Biochemist: What surface does this antibody Fv cover on its target, a flavoprotein domain-containing protein from Bilateria?

The target is: MATRKKVLLGCTGSVATIKLPLLCEKLWEQNVDVRVVVTERAKHFLKEAELPPGTQILSDTVEWAAWQDRGDPVLHIDLVKWADVFLIAPLDANTLGKLASGICDNILTCVARAWDPMKPLLFCPAMNTKMWEHPITATQVNSSIL

The starting Fv is: VH: QVQLQESGPGLVAPSQSLSITCTVSGFPLKDSTVNWVRQPPGKGLEWLGMIMARGRTAYNSALKSRLSISKDNSKSQVFLKMNSLHTDDTARYYCARSKNNYFAYWGQGTTLTVSS VL: DIVLTQSPASLSASVGETVTITCRASGNIFGSLAWYQQKQGKSPQLLVYYASVKADGVPSRFSGSGSGTQYSLKINSLQPEDFGSYYCQHTAYTAWTFGGGTKLEIK

Here is the predicted structure of the unmutated complex.
Amino acid sequence: MATRKKVLLGCTGSVATIKLPLLCEKLWEQNVDVRVVVTERAKHFLKEAELPPGTQILSDTVEWAAWQDRGDPVLHIDLVKWADVFLIAPLDANTLGKLASGICDNILTCVARAWDPMKPLLFCPAMNTKMWEHPITATQVNSSIL
Amino acid sequence: QVQLQESGPGLVAPSQSLSITCTVSGFPLKDSTVNWVRQPPGKGLEWLGMIMARGRTAYNSALKSRLSISKDNSKSQVFLKMNSLHTDDTARYYCARSKNNYFAYWGQGTTLTVSS
Amino acid sequence: DIVLTQSPASLSASVGETVTITCRASGNIFGSLAWYQQKQGKSPQLLVYYASVKADGVPSRFSGSGSGTQYSLKINSLQPEDFGSYYCQHTAYTAWTFGGGTKLEIK
């Protein structure tokens, strides 16, 4: 067995986030370990009961809890070290603007800011609501971050 | 009000099969994840497995070959089946509803004794 | 699979004391840790989830903390009704596990 691929998913506040559980299920079927970081707005669209077992939803609330103990690892740094690939799907315009300007004011943008440039960072703009029916178009968009 | 109640045979002989039913009320089973947890006498808690809203299942890897979880949404029932029972399977069996992967609602549990 | 090691296995303390129970994970669980209280003869009850968020109705004297592999539950000003067993649990991966438990006895 090859080592399990570790995918970090970032989800922003878009109706396309409703389809995240289907993506997670397809990744789970392919023996991919998945963790999800969400913006506060993305929480509104996420159907957690449909997620595969062990799929963690990580938010700013969890980041705050991690920072209360001295000497404990910083959550977004641990996520960067853990993940092989970071995929932001969907990426809304607000978060795109934050990434372009270097703002890191939530767990998702802090992960993106700390992301290892030697590892893939992919994203699907929220304007493409049919991304689940097509191959990921991340190659067309990834240059806007790098 | 959310409720879960387990019912089972109480006493079963070794090598036979167990079937325990969790009857739920106060929430739609079709939209929920339900877990099974057991506790041997005087010992700690052991997660057995779950069934998700859409019917997908996941199991404790050590017990996977002997476990089966299913449900009937129309009856608001979840079923645990365990084959090839050993005396080590003597425990109190709970069903629990998870939300965000944590068990906020538990049944009272039902005791299974595996003995000759 | 992640192994959770709780300590101590048992603890005696007086009413009014502050106690701390620890849970160590064999690998990073990213704050996906819960604490349960189980009184004798009763079902477990959720105290804390996401390492530090108190469940509804849990007294303010309970607090959870930790990240990475190290987690703790603190009970300030121990009360007689706090007697029982305490379990940590992670849900970070597909094989969910509980710690071995801590039995808290009131002197």

Structural biologist: A patch mostly of helices and loops, mixing acidic and hydrophobic side chains. All structures and binding effects here are computed, not observed. Numbering runs sequentially along each chain.

Biochemist: Does heavy-chain R54K + N100R leave affinity intact?

Structural biologist: No, predicted affinity drops. Heavy-chain R54 forms salt bridges with target E25 and E50, while heavy-chain N100 grazes target E48. Lysine keeps the charge with less reach, but the variant has no reliable pose, so the cause is unclear.

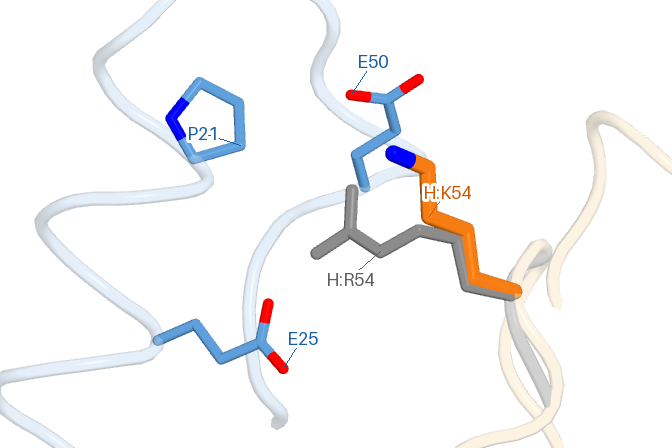
Heavy-chain R54K, with the old side chain gray, the new one orange, and target P21, E25 and E50 blue. Each close-up shows one of several predicted models, with close polar atoms joined by dashes; the text follows the consensus of the predictions, so the two can differ.

Biochemist: Suppose someone swaps in light-chain Y50M. Is that an upgrade?

Structural biologist: No, more of a wash in the prediction. Tyrosine rests against target V62, whereas methionine only brushes target I57, L58 and E63. The ring seems dispensable here, and the starting design remains the incumbent.

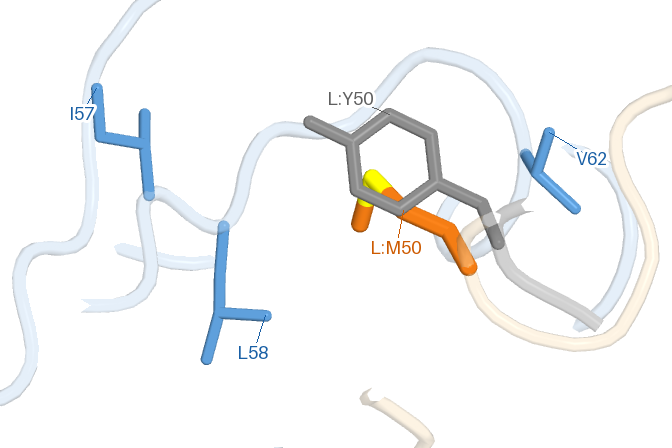
Light-chain Y50M beside target I57, L58 and V62.

Biochemist: Is light-chain I29F + Y93W better, worse or the same as the incumbent?

Structural biologist: Worse, as modelled. The isoleucine has no steady target contact, and the tyrosine just reaches target G54. Both substitutions add bulk, but without a dependable pose, contacts cannot explain the loss.

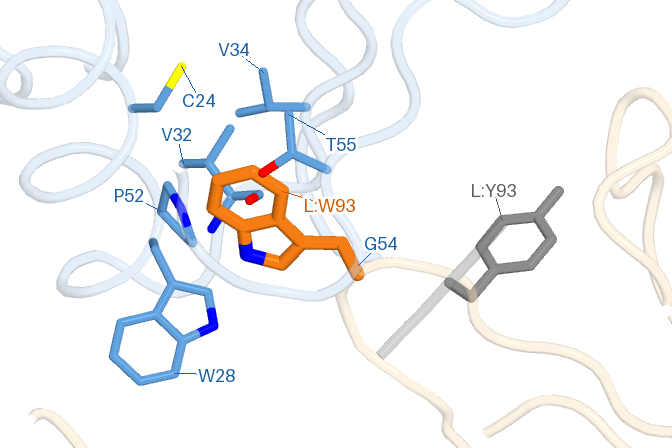
Light-chain Y93W near target W28, V32 and G54.

Biochemist: Does affinity survive heavy-chain R56Y + light-chain Y50F?

Structural biologist: No, it is predicted to fall. The arginine lies against target W28 and pairs with target E25 and E29. The variant's placement is uncertain. Losing that charge plausibly hurts, though the light-chain hydroxyl disappears too.

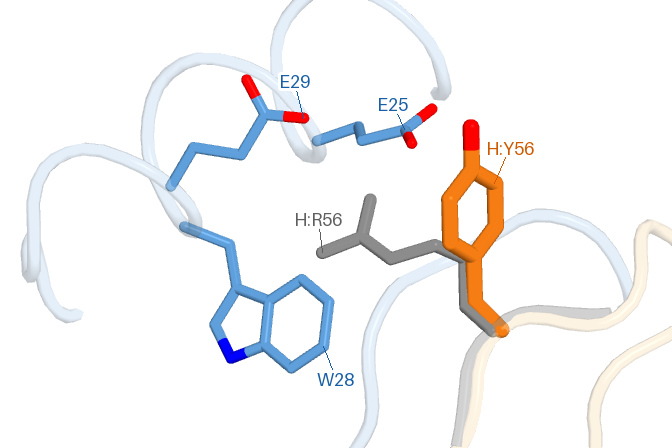
Heavy-chain R56Y laid onto the earlier pose, with target E25, W28 and E29.

Biochemist: Would light-chain F30W + S52D be an upgrade?

Structural biologist: No, a predicted downgrade. The phenylalanine sits against target R35, D78 and W82, and the serine skims target A65. No convincing pose emerges, so either the larger ring or the new charge could be responsible.

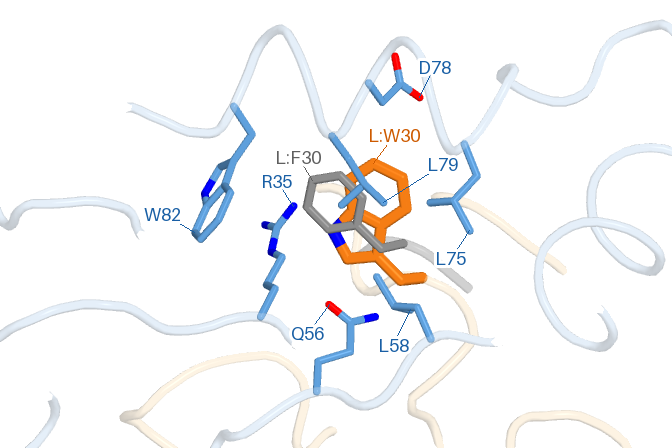
Light-chain F30W among target R35, D78 and W82.

Biochemist: How does heavy-chain T57I + light-chain Y50S compare?

Structural biologist: It is predicted to be worse. The threonine grazes target W28, and the tyrosine meets target V62. Serine removes much more hydrophobic surface than methionine, but the pose is unresolved and neither substitution is isolated.

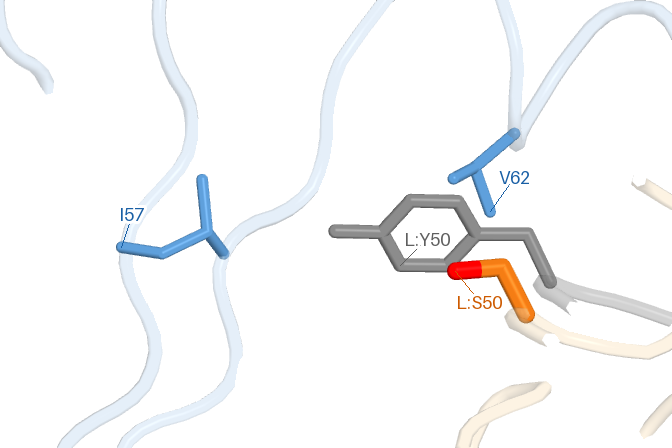
Light-chain Y50S beside target I57 and V62.

Biochemist: Does light-chain F30L + S52D leave affinity intact?

Structural biologist: No, computed affinity drops, again without a trustworthy pose. Leucine gives up the aromatic face against target R35 and W82. However, both designs altering light-chain F30 carry S52D, so the aspartate could explain both losses.

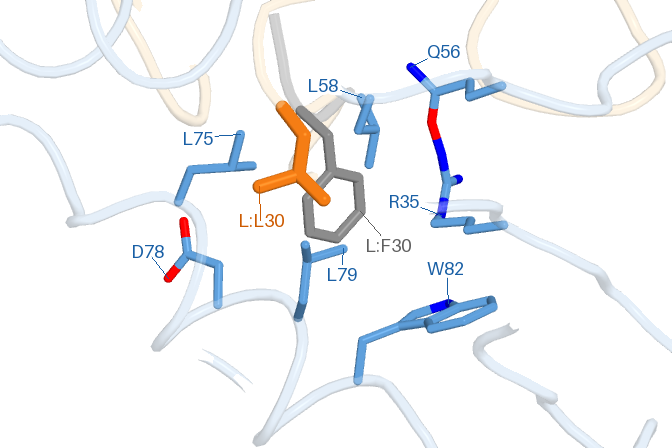
Light-chain F30L laid onto the earlier pose, with target R35, D78 and W82.

Biochemist: Suppose we take heavy-chain A58F + light-chain Y93R. An upgrade?

Structural biologist: Yes, a large predicted upgrade, and the new incumbent. Where alanine meets only target P53, phenylalanine spans target W28, P52 and P53. Where tyrosine grazes target G54, arginine lies along target R4, W28, N31 and D33, hydrogen bonding to target N31 and the W28 and V32 backbones.

The pose shifts, and light-chain D1 gains a salt bridge to target R4, perhaps offsetting the like charges now close together. Some heavy-chain packing is lost elsewhere. Broader coverage around target W28 probably helps, but the credit belongs to the pair.

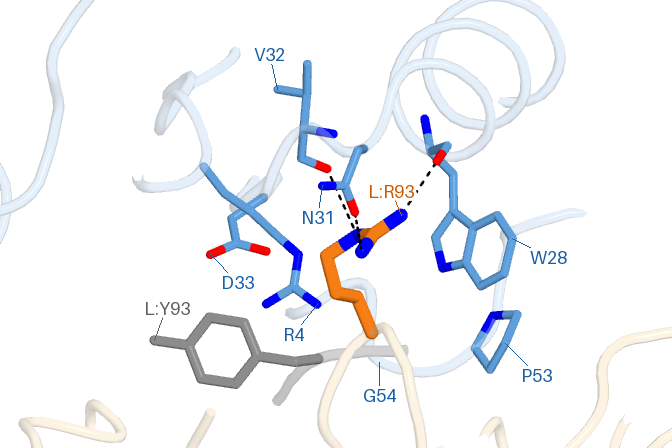
Light-chain Y93R with target R4, W28, N31, V32 and D33, the old binder laid onto the new pose.

Biochemist: Is light-chain K54L + A92S better, worse or the same?

Structural biologist: About the same computationally, so neither is kept. Light-chain position 54 makes no steady target contact either way, and serine, like alanine, only skims target P53 and G54.

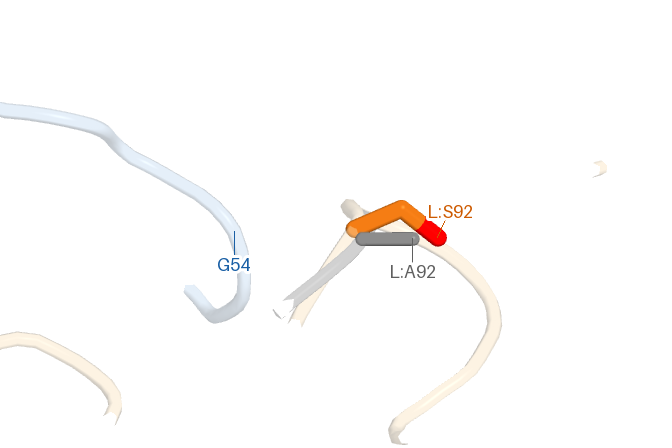
Light-chain A92S beside target G54.

Biochemist: Does affinity hold with heavy-chain N101V + light-chain R93Y?

Structural biologist: No, predicted affinity drops sharply. The asparagine hydrogen bonds to the target T55 backbone, which valine's side chain cannot do, and the arginine supplies the network around target W28. Removing both probably costs two anchors, though the variant cannot be placed reliably.

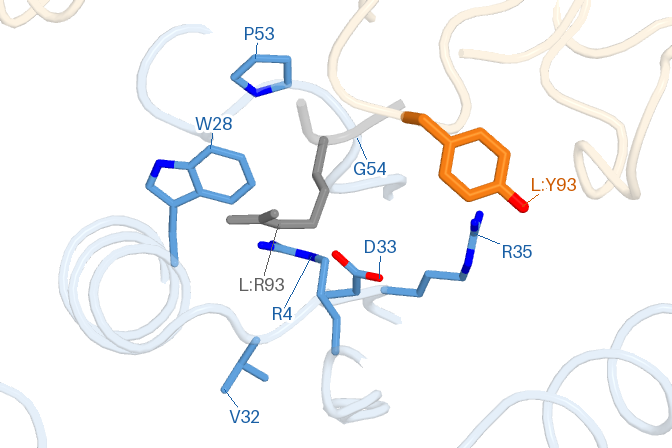
Light-chain R93Y near target R4, W28, V32 and D33.

Biochemist: Would heavy-chain N101G + light-chain R93Y be an upgrade?

Structural biologist: No, a modelled downgrade. In a shifted pose, glycine has no steady contact, tyrosine leans on target R35, and the salt bridge to target R4 disappears. The loss is milder than with valine, suggesting that this heavy-chain loop tolerates flexibility better than a branched hydrophobe.

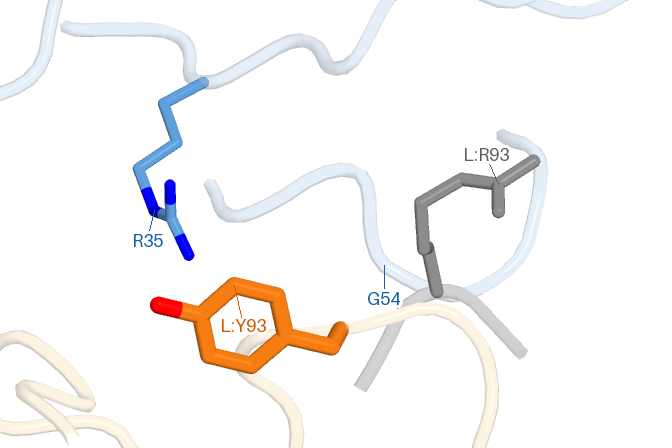
Light-chain R93Y with target R35 and G54, the old binder laid onto the new pose.

Biochemist: How does heavy-chain T33N compare with the incumbent?

Structural biologist: Better in the prediction, and it is carried forward. Threonine hardly reaches target A49, whereas asparagine's longer amide hydrogen bonds to that backbone, a likely source of the gain. Heavy-chain R54 also gains a hydrogen bond to the target E50 backbone, and light-chain Y50 one to target E48.

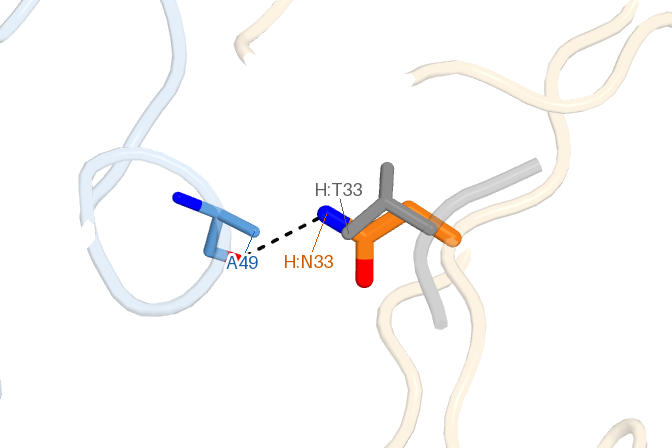
Heavy-chain T33N beside target A49.

Biochemist: Does light-chain I29T + T91Y preserve affinity?

Structural biologist: No, expected affinity falls. Light-chain position 29 goes from glancing contacts to a backbone hydrogen bond with target Q56, while position 91 trades target P53 for G54 and Q56. Light-chain Y50 loses its bond to target E48. The losses may outweigh the new contacts.

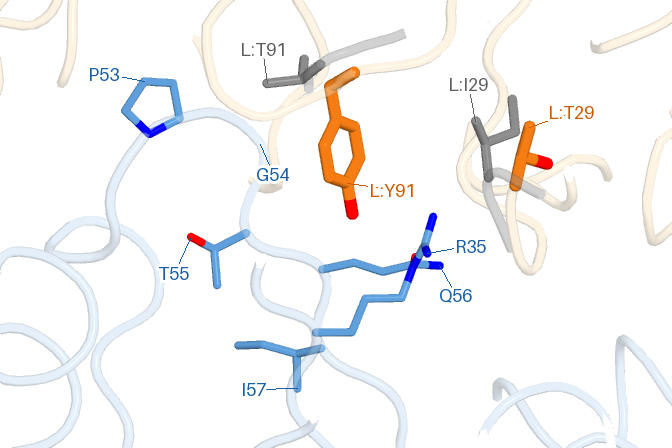
Light-chain I29T + T91Y with target R35, P53, G54 and Q56.

Biochemist: Suppose someone tries light-chain T91I + R93F. An upgrade?

Structural biologist: No, a predicted wash, so the incumbent stays. Isoleucine keeps target P53 and adds G54. Phenylalanine loses arginine's hydrogen bonds but still covers target R4, W28 and N31, without charge repulsion. Packing may compensate, at least in this pairing.

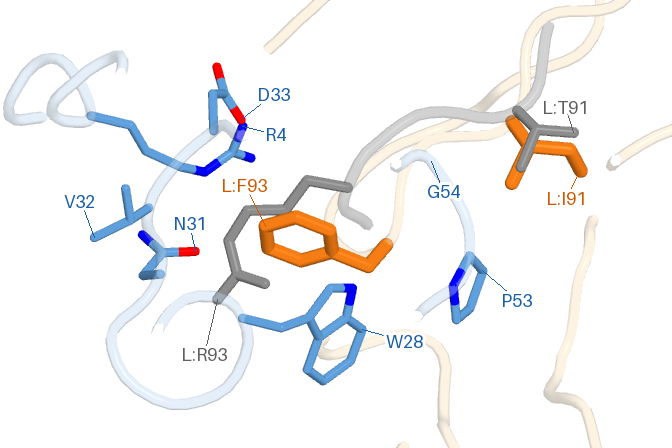
Light-chain T91I + R93F with target R4, W28, N31, P53 and G54.

Biochemist: Is heavy-chain N100S + light-chain Y50N better, worse or the same?

Structural biologist: Much the same, as modelled, and it is not kept. Serine turns a faint contact with target E48 into a hydrogen bond, while light-chain position 50 loses its own bond to that glutamate. It looks like an even trade.

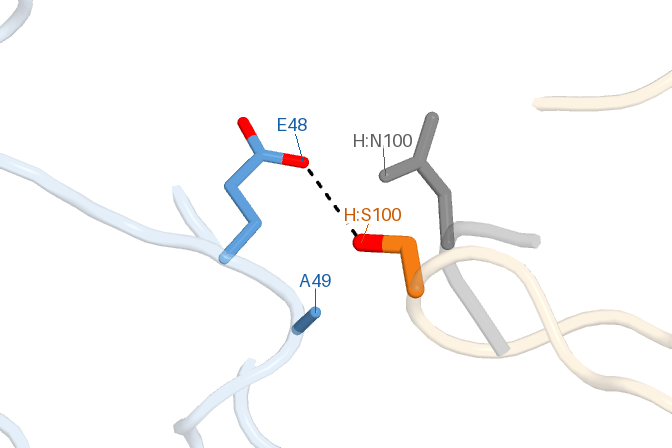
Heavy-chain N100S beside target E48 and A49.

Biochemist: Does light-chain G31Y + S32G leave affinity intact?

Structural biologist: Predicted affinity actually increases, making this the incumbent. Light-chain G31 has no steady contact, but tyrosine lies across target P73, L75 and D78, hydrogen bonding to that aspartate. Light-chain position 32 grazes target Q56 either way, though glycine might help the loop accommodate the ring. The pose shifts: heavy-chain R54 switches its salt bridge from target E25 to E50, and heavy-chain R56 loses its bridge to target E29.

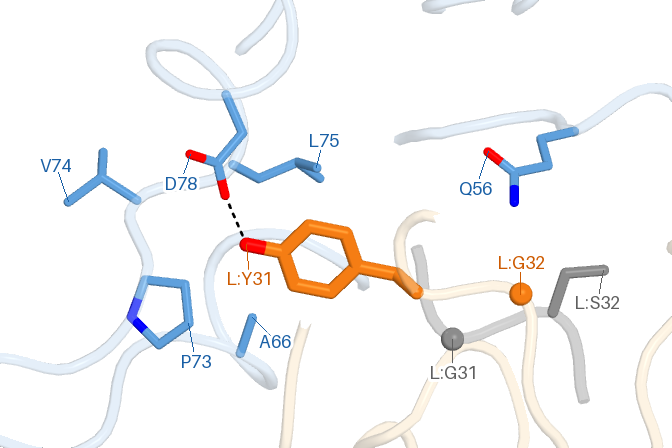
Light-chain G31Y + S32G with target Q56, P73, L75 and D78.

Biochemist: Which design is best overall?

Structural biologist: The one with heavy-chain T33N + A58F and light-chain G31Y + S32G + Y93R, predicted to bind far better than the start, with a confidently modelled interface: VH: QVQLQESGPGLVAPSQSLSITCTVSGFPLKDSNVNWVRQPPGKGLEWLGMIMARGRTFYNSALKSRLSISKDNSKSQVFLKMNSLHTDDTARYYCARSKNNYFAYWGQGTTLTVSS VL: DIVLTQSPASLSASVGETVTITCRASGNIFYGLAWYQQKQGKSPQLLVYYASVKADGVPSRFSGSGSGTQYSLKINSLQPEDFGSYYCQHTARTAWTFGGGTKLEIK

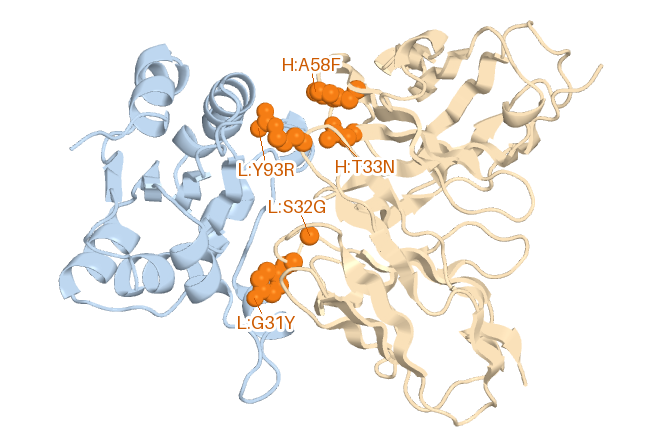
The final complex, with the target pale blue, the binder pale orange, and side chains differing from the start as orange spheres.

Biochemist: So what does this target want from a binder?

Structural biologist: The predictions favor aromatic rings on two patches: heavy-chain F58 over target W28 and P53, and light-chain F30 and Y31 around target L75 and D78. They favor amides that reach exposed backbone, with heavy-chain N33 at target A49 and heavy-chain N101 at target G54 and T55. Light-chain position 93 does best covering target R4 and W28, as arginine or, alongside light-chain T91I, phenylalanine.

They disfavor replacing heavy-chain R54, R56 or N101, and placing aspartate at light-chain 52, tyrosine at light-chain 91, or tyrosine or tryptophan at light-chain 93. Those cautions come from paired substitutions, so each remains tentative.